The starting design was a 92-residue helical minibinder, modelled with its third and fourth helices lying against a helix-turn-helix domain-containing protein from Rhodobacterales. All the structures and binding effects described here are computed predictions, not experimental findings.

Target sequence: MPKLNRFEWLKAVLQSADLNSSTKAVASALSVQFANDKTGQLNPSLKTLDEFLAGMSLATIKRCLKQLVEFGWLFRSEGRGAGNHTEYDFRAPAKIIPFRPKK

Starting binder sequence: SKLADKAIKLLEEIKEKSDNPYLEKMIKLAEKLDDNPDSPPFIFLLPFIKLLYILVKEEGYSPDDAIAIVKDFFEVLAKTDPGMKVVYDELN

Co-folded model of the target and the binder:
Amino acid sequence: MPKLNRFEWLKAVLQSADLNSSTKAVASALSVQFANDKTGQLNPSLKTLDEFLAGMSLATIKRCLKQLVEFGWLFRSEGRGAGNHTEYDFRAPAKIIPFRPKK
Amino acid sequence: SKLADKAIKLLEEIKEKSDNPYLEKMIKLAEKLDDNPDSPPFIFLLPFIKLLYILVKEEGYSPDDAIAIVKDFFEVLAKTDPGMKVVYDELN
């Protein structure tokens, strides 16, 4: 599968009827501030998201990230080695990607 | 506030390359939202101004083309976010 363009990803997130405004704001920050196009890394800390998003509470940011994962907009993985850290990838959920090969 | 100051600085850097009146409209919006930072649209201020900035500075769009893209993103958000619909209508 070709890698999603982060701006096309963000536009699709903003079109979603399933996500609330806070979750869309977190997604916007991920796309425009925290995605590293050179490395492909996406691993913001909750503190840096808070600072970018007008002091949105850490609890709210965690809930928004969970919603993005739960609805298929992010894939979450965690390092298993000596450096435990969370990594994300942008994804498109099945209802945006045609689900059947006939498309 | 610090977030509004960051947003305005980014817009002023783009204004060095463009006299598009939308840039001044966005500066005035940033100032208006900074007066009411608890209002729901405030959380999108820096993300959307940063989007504009990276389209111009990193992705190679002309300021006019980048502004058109950001307007489209505002329009899309406004269809599902009533607070942003009000902001979108004020900008257009």

The interface was mostly hydrophobic. On the binder's third helix, Leu51, Ile54 and Leu55 gathered around the target's Phe7, while Leu46 and Pro47 met its Phe52. Binder Lys50 lay against target Val32 and Phe52 and hydrogen-bonded to Gln33. From the fourth helix, Phe73 reached the target's Phe7, Leu10, Lys11 and Leu14. Salt bridges joined binder Glu58 and Glu59 to target Arg6, and binder Asp72 to target Lys11.

Each mutant was made from the best design so far, called the template, and ranked against it for predicted binding.

The first mutant combined I43M, K50E and D72L, and it ranked far lower. In the template, these binder positions touched the target's Ala25, hydrogen-bonded to its Gln33 and paired with its Lys11, respectively. The mutant could not be placed reliably on the target. Reversing one charge and removing another may have upset the polar contacts, but the blame cannot be divided among the edits.

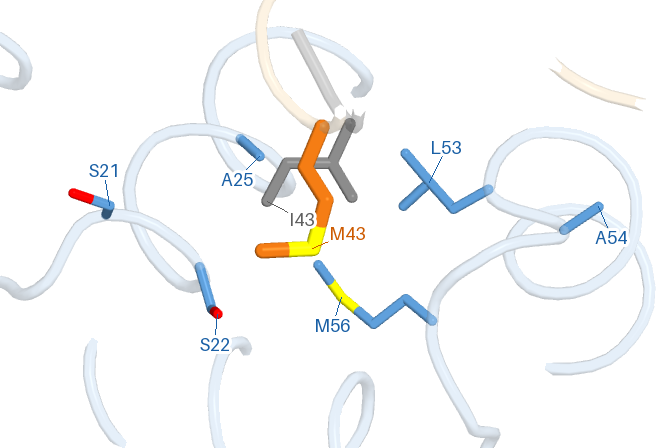
The I43M edit near target Ala25, Leu53 and Met56, with the old side chain in gray, the new one in orange and target residues in blue. Dashes in these pictures mark polar contacts in a single prediction; the text counts only contacts that most of the models share.

L46Y, tried alone, ranked about level with the template. Tyrosine rested on the target's Phe52 just as leucine had, while the binder's Leu3 lost touch with that ring and its Lys50 lost the bond to target Gln33. There seemed to be room for an aromatic side chain here, with no net benefit.

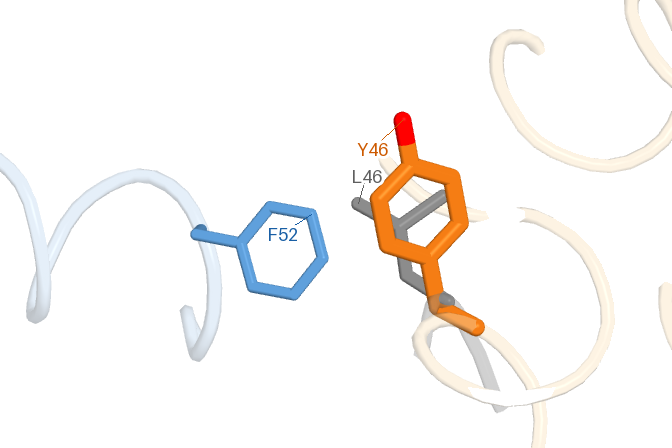
The L46Y edit beside target Phe52.

With L51I, I54T and F73R, the ranking fell a long way. All three original side chains had touched the target's Phe7, and no dependable binding arrangement emerged for their replacements. Reshaping one hydrophobic residue and making two others polar may have taken too much from that patch at once.

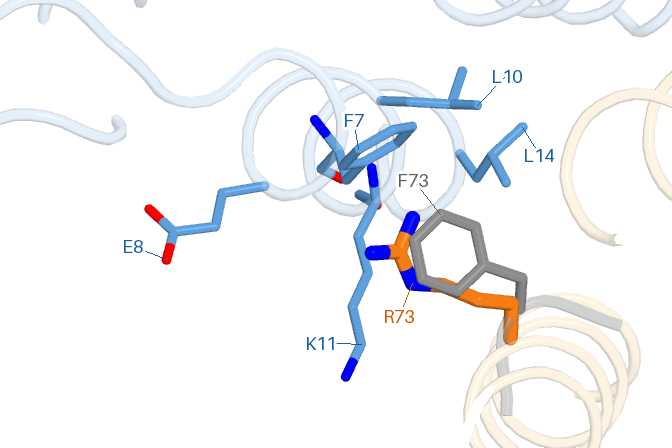
The F73R edit, laid onto the earlier design's pose, with target Phe7, Leu10, Lys11 and Leu14.

I54L left the ranking essentially unchanged. Leucine covered the same target residues as isoleucine, Phe7 and Val32, although some binder contacts around target Phe52 and Ala54 dropped away. The position apparently accepted either branching pattern.

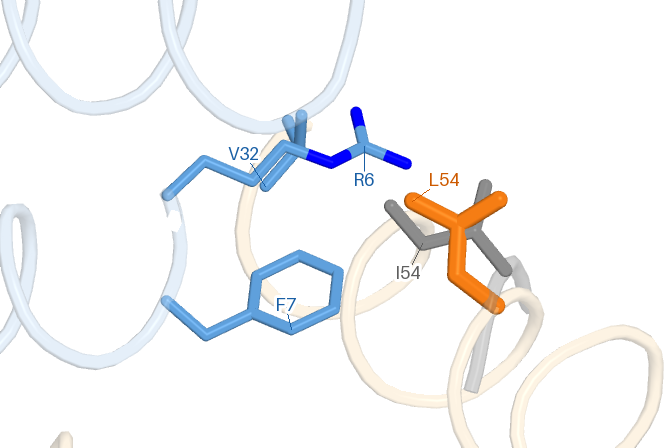
The I54L edit among target Arg6, Phe7 and Val32.

A mutant carrying L51M, E58Q and L77E ranked lower. Methionine kept leucine's contacts with target Phe7 and Val32, but the neutral Gln58 gave up the salt bridge to target Arg6. Binder Glu77 pressed against the target's Leu14 and Lys24, which leucine had only grazed. The lost ion pair and a charge placed beside a hydrophobic residue are both plausible costs.

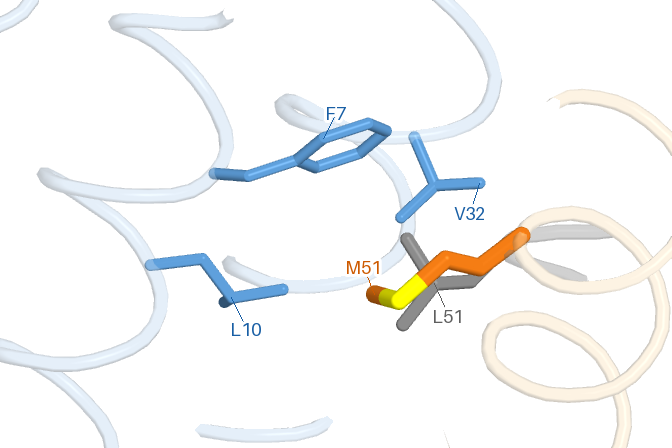
The L51M edit with target Phe7, Leu10 and Val32.

The single edit D65N ranked higher and became the new template. Asp65, on the binder's fourth helix, had made no lasting contact with the target. Asparagine settled against Lys102 and Lys103 at the target's C-terminal end and hydrogen-bonded to their backbone. Nearby, binder Tyr61 gained contacts with target Pro101 and Lys102, and Glu59 formed a backbone hydrogen bond with target Lys103.

An acid might look like the natural partner for lysines, but these hydrogen bonds went to the main chain. Asparagine's amide can donate a hydrogen bond to a backbone carbonyl, which a charged aspartate cannot, and that may be how it drew the tail into the interface.

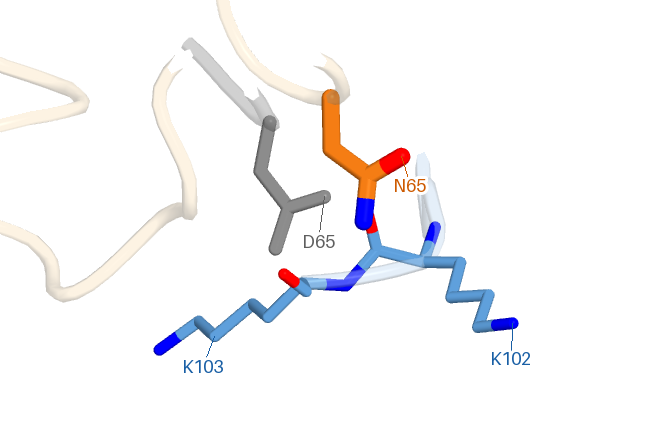
The D65N edit beside target Lys102 and Lys103.

Next came K50W, N65S and F73Y, which together ranked far below the new template. Tryptophan stayed on target Val32 but lacked lysine's bond to Gln33, and the shorter serine no longer held the target's tail. Tyr73 gained a hydrogen bond to the backbone of target Phe7 while losing phenylalanine's contacts with Lys11 and Phe99. With the interface changed in several places, no single cause stands out.

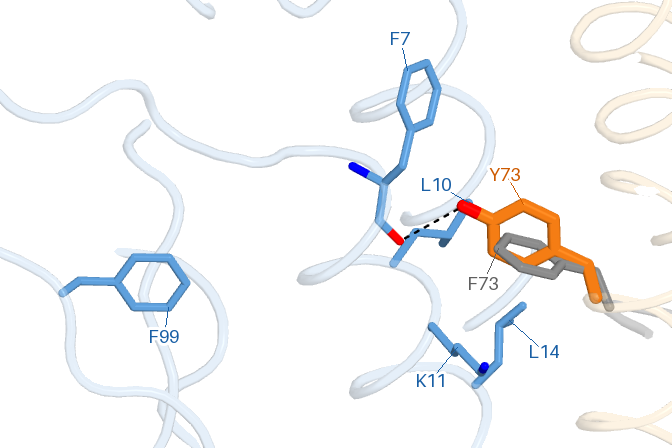
The F73Y edit with target Phe7, Leu10, Lys11, Leu14 and Phe99.

The combination of L3Y, K50H and Y61M also ranked far lower. On the binder's first helix, Tyr3 kept target Ala54 but let go of Phe52. His50 preserved the hydrogen bond to target Gln33, yet moved from Val32 to Phe52. Met61 made none of tyrosine's contacts with the target's Pro101, Lys102 and Lys103. Keeping the Gln33 bond was not enough, perhaps because so much of the surrounding packing had changed.

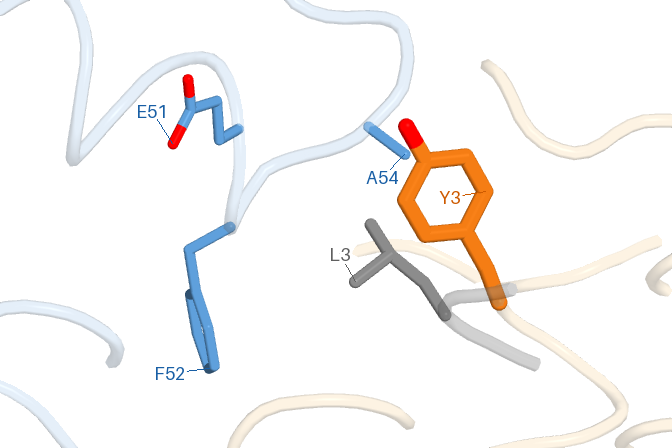
The L3Y edit near target Glu51, Phe52 and Ala54.

L51M, F73Y and V76I gave a lower-ranking mutant. Met51 retained target Phe7 and Val32, Tyr73 again bonded to the Phe7 backbone, and Ile76 added target Lys11 to valine's contacts with Leu14 and Gln15. However, position 73 lost target Phe99 and binder Tyr61 lost target Pro101. A looser hold on the target's C-terminal stretch could have outweighed the local gains.

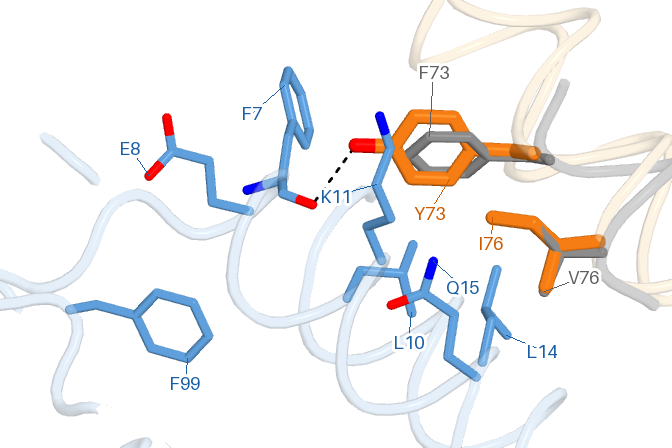
The F73Y and V76I edits with target Phe7, Lys11, Leu14, Gln15 and Phe99.

The mutant with I43L, P47L and V76I ranked higher, and all three edits were carried forward in the template. Pro47 had touched the target's Ser28 and Phe52; leucine kept both and also reached Ala29 and Val32. Position 43 shifted from target Ala25 and Met56 to Leu53, and Ile76 again picked up target Lys11. Binder Leu3, meanwhile, left the interface.

Leucine offers more hydrophobic surface than proline and restores a backbone NH within the helix, so P47L is an appealing explanation. It was never tested alone, though, and the gain belongs to the set.

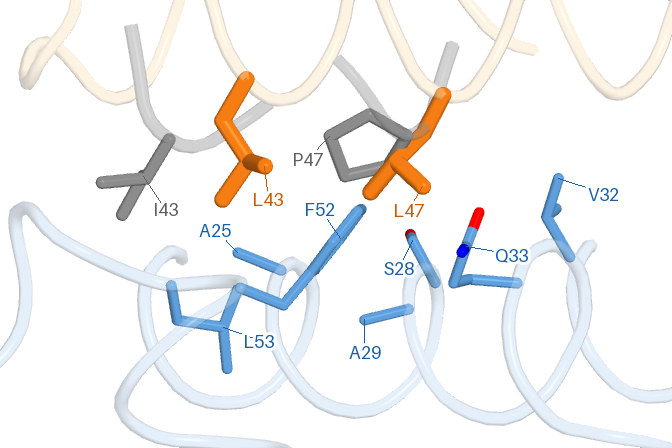
The P47L and I43L edits with target Ala25, Ser28, Ala29, Val32, Phe52 and Leu53.

D38N, F48H and D81W sent the ranking far lower. In a binder loop, position 38 moved from target Gly55 to Ala54. The more polar His48 lost phenylalanine's contact with target Leu14, and Trp81 replaced a hydrogen bond to target Ser21 with packing against Ser21 and Ala25. The added bulk apparently did not make up for what was lost.

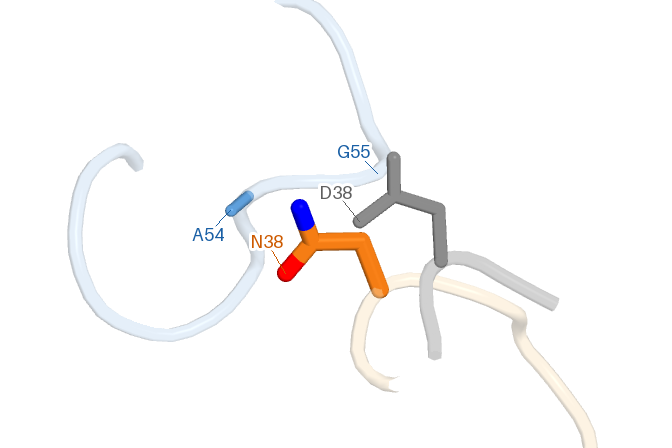
The D38N edit beside target Ala54 and Gly55.

L29M made no real difference to the ranking. This position lies on the binder's second helix, and neither leucine nor methionine kept up any contact with the target, which fits the neutral result.

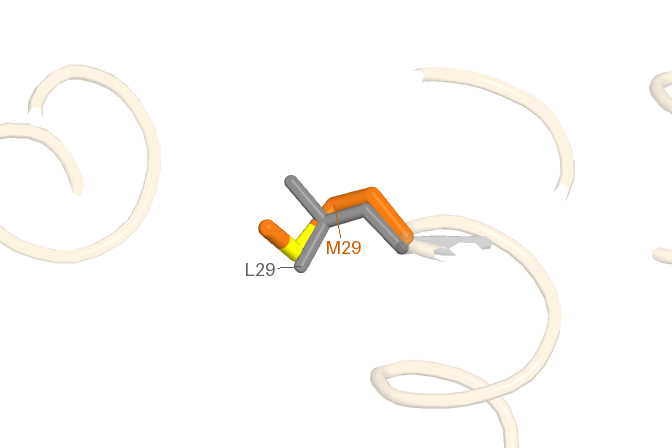
The L29M edit, with no target residue close enough to be drawn.

On its own, L51H ranked lower. Histidine still touched the target's Phe7 and Val32, but it put a polar ring against two nonpolar side chains, which probably suited them less well than leucine did. Contacts also shifted elsewhere, with binder Ile69 and Phe73 both losing target Phe99. A residue can keep its neighbours and still be a poorer match for them.

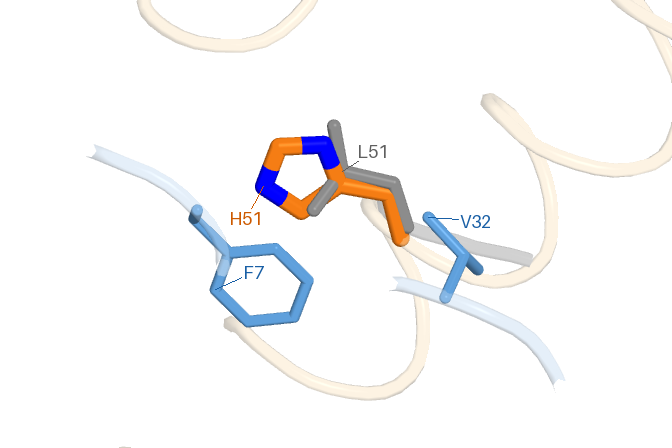
The L51H edit with target Phe7 and Val32.

A lower rank also followed L43I, F44L and F73Y. Ile43 only brushed target Leu53, and the smaller Leu44 kept target Ala25 but lost Lys24. Tyr73 once more gained the bond to the target's Phe7 backbone and gave up Phe99, while binder Asp81 lost its bond to target Ser21. Thinner packing at the start of the third helix may have contributed.

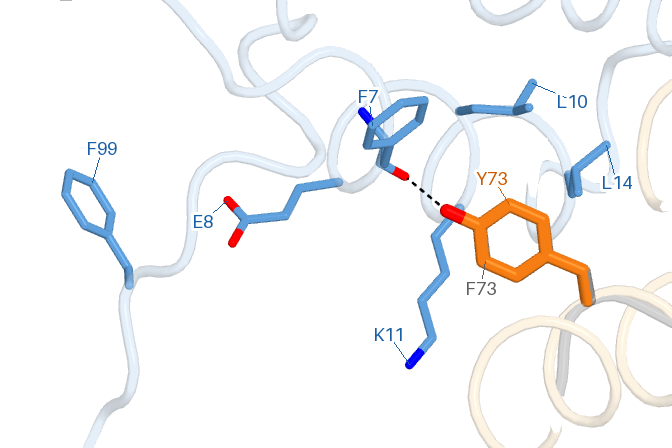
The F73Y edit among target Phe7, Leu10, Lys11, Leu14 and Phe99.

The mutant bearing L47F, L51M and E59D ranked below the template. Phe47 reached target Leu53 but lost Val32, and binder Leu43 lost its own contact with Leu53, as though the ring had crowded it out. Met51 kept its usual partners. Glu59 had sat near the like-charged target Asp37, whereas the shorter aspartate just skimmed target Phe7. Any relief from repulsion did not carry the mutant.

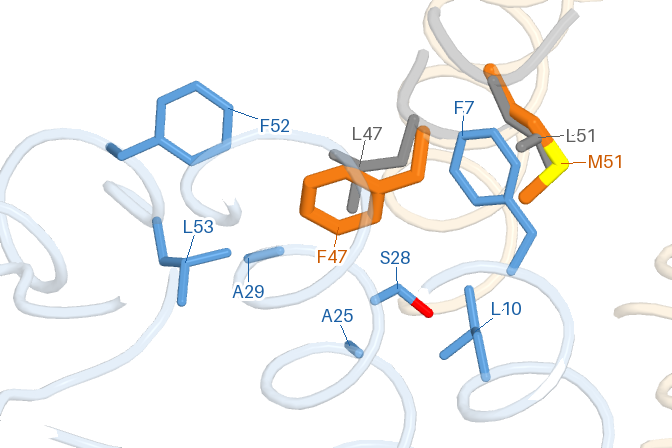
The L47F and L51M edits with target Phe7, Ser28, Ala29, Phe52 and Leu53.

Together, K50F, A68L and D72N ranked much lower. Phe50 met target Phe52 in place of lysine's Val32 and Gln33, and binder Leu47 lost Val32 as well. Position 68 stayed clear of the target, and Asn72 kept only a faint contact with target Lys11 where there had been a salt bridge. Every replacement of Lys50 had now come with a large drop, though always alongside other edits. Lysine may fit because its long carbon chain covers Val32 while its amine reaches Gln33.

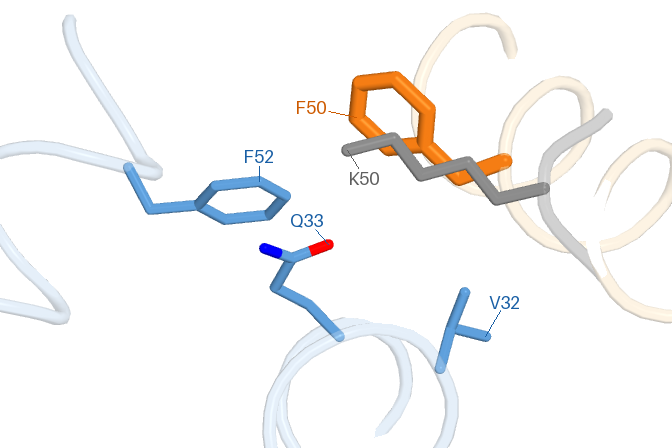
The K50F edit with target Val32, Gln33 and Phe52.

L55V, N65D and D81S ranked lower as a group. Valine still touched target Phe7, but Asp65 lost the hydrogen bond to the backbone of target Lys102, and Ser81 did not maintain the one to target Ser21. The return to aspartate undid an edit that had helped by itself, so it probably accounts for part of the decline.

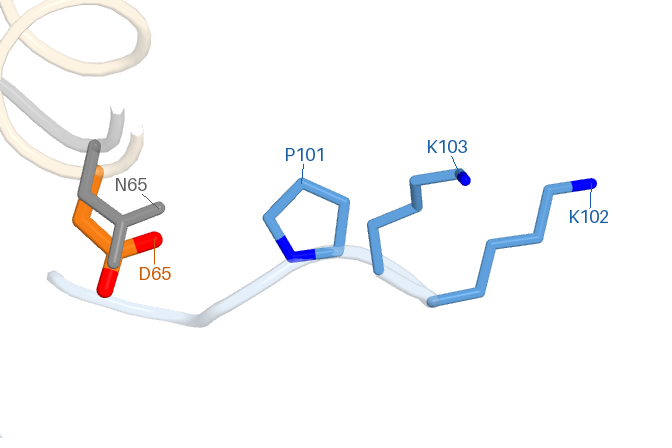
The N65D edit near target Pro101, Lys102 and Lys103.

The mutant combining L55H, D72N and F73E ranked about even with the template, which stayed in place. His55 kept target Phe7 and added a hydrogen bond to Arg100. Asn72 gave up the salt bridge to target Lys11, and Glu73 retained Lys11 and Leu14 but lost Leu10 and Phe99. Binder Tyr61 and Ser62 gained hydrogen bonds to the backbone of target Pro101 and Lys103, respectively. These new bonds to the tail may have offset the losses. The result also shows that a mutant could hold its rank without Asp72 or Phe73.

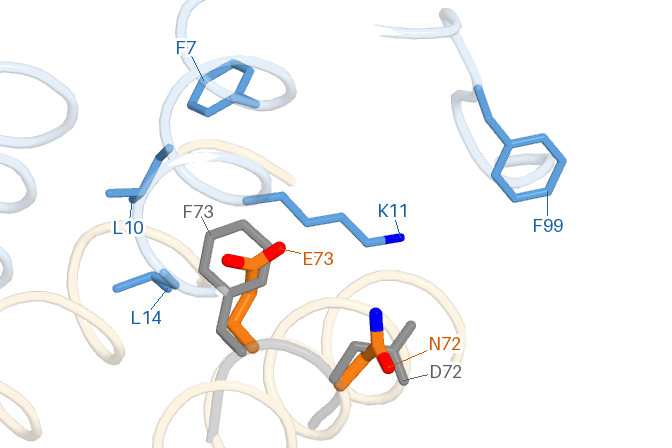
The F73E and D72N edits with target Phe7, Leu10, Lys11, Leu14 and Phe99.

D38N, L51M and F73Q likewise ranked neither clearly higher nor lower. Asn38 stayed on target Gly55, and Met51 on target Phe7 and Val32. Gln73 lost target Leu10 and Phe99, kept Lys11 and Leu14, and bonded to the Phe7 backbone. Tyrosine had made that same bond in mutants that ranked lower, and the contacts do not explain the difference. The even result cautions against blaming L51M or D38N alone for the earlier drops.

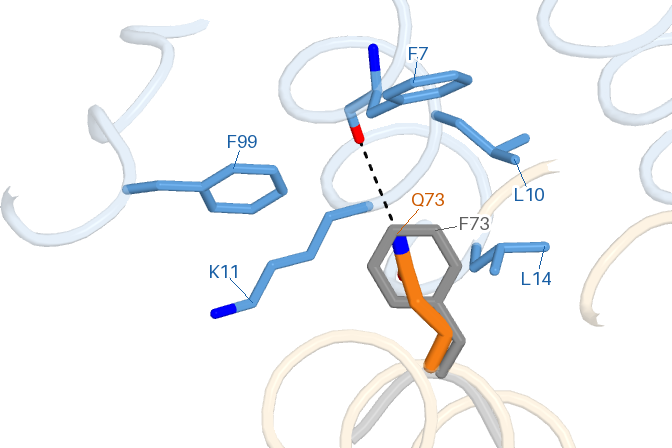
The F73Q edit with target Phe7, Leu10, Lys11, Leu14 and Phe99.

The best design overall was therefore the template carrying I43L, P47L, D65N and V76I. It ranked higher than the starting design, and its interface was predicted with confidence.

Final binder sequence: SKLADKAIKLLEEIKEKSDNPYLEKMIKLAEKLDDNPDSPPFLFLLLFIKLLYILVKEEGYSPDNAIAIVKDFFEILAKTDPGMKVVYDELN

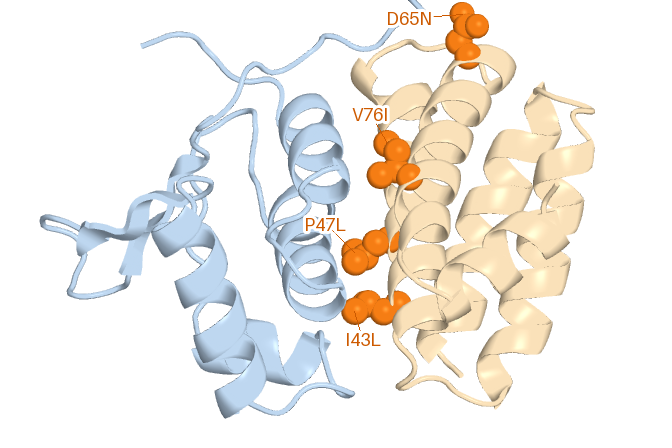
The whole final complex, with the target in pale blue, the binder in pale orange and the side chains that differ from the start as orange spheres.

For this target, the predictions favor a hydrophobic third helix with well-placed polar contacts around it. Binder Leu47 covered the target's Ser28, Ala29, Val32 and Phe52, in a favored set with Leu43 against Leu53 and Ile76 against Lys11, Leu14 and Gln15. Position 51 did best with a nonpolar side chain facing target Phe7 and Val32, and position 54 took leucine or isoleucine. Binder Phe44 and Phe48, on target Ala25 and Leu14, seem worth keeping, although they were changed only in combinations.

Among polar residues, the clearest predicted preference is for asparagine at binder position 65, bonding to the backbone of the target's tail with Tyr61 packed alongside. Lys50 facing target Gln33 and Asp81 facing target Ser21 also look useful, on less direct evidence. Position 73 was more forgiving than its many contacts suggested, since mutants with glutamate or glutamine there held level. The predictions argue against histidine at 51 and aspartate at 65 and, more tentatively, against tyrosine at 73, phenylalanine at 47, and an acidic or aromatic replacement for Lys50.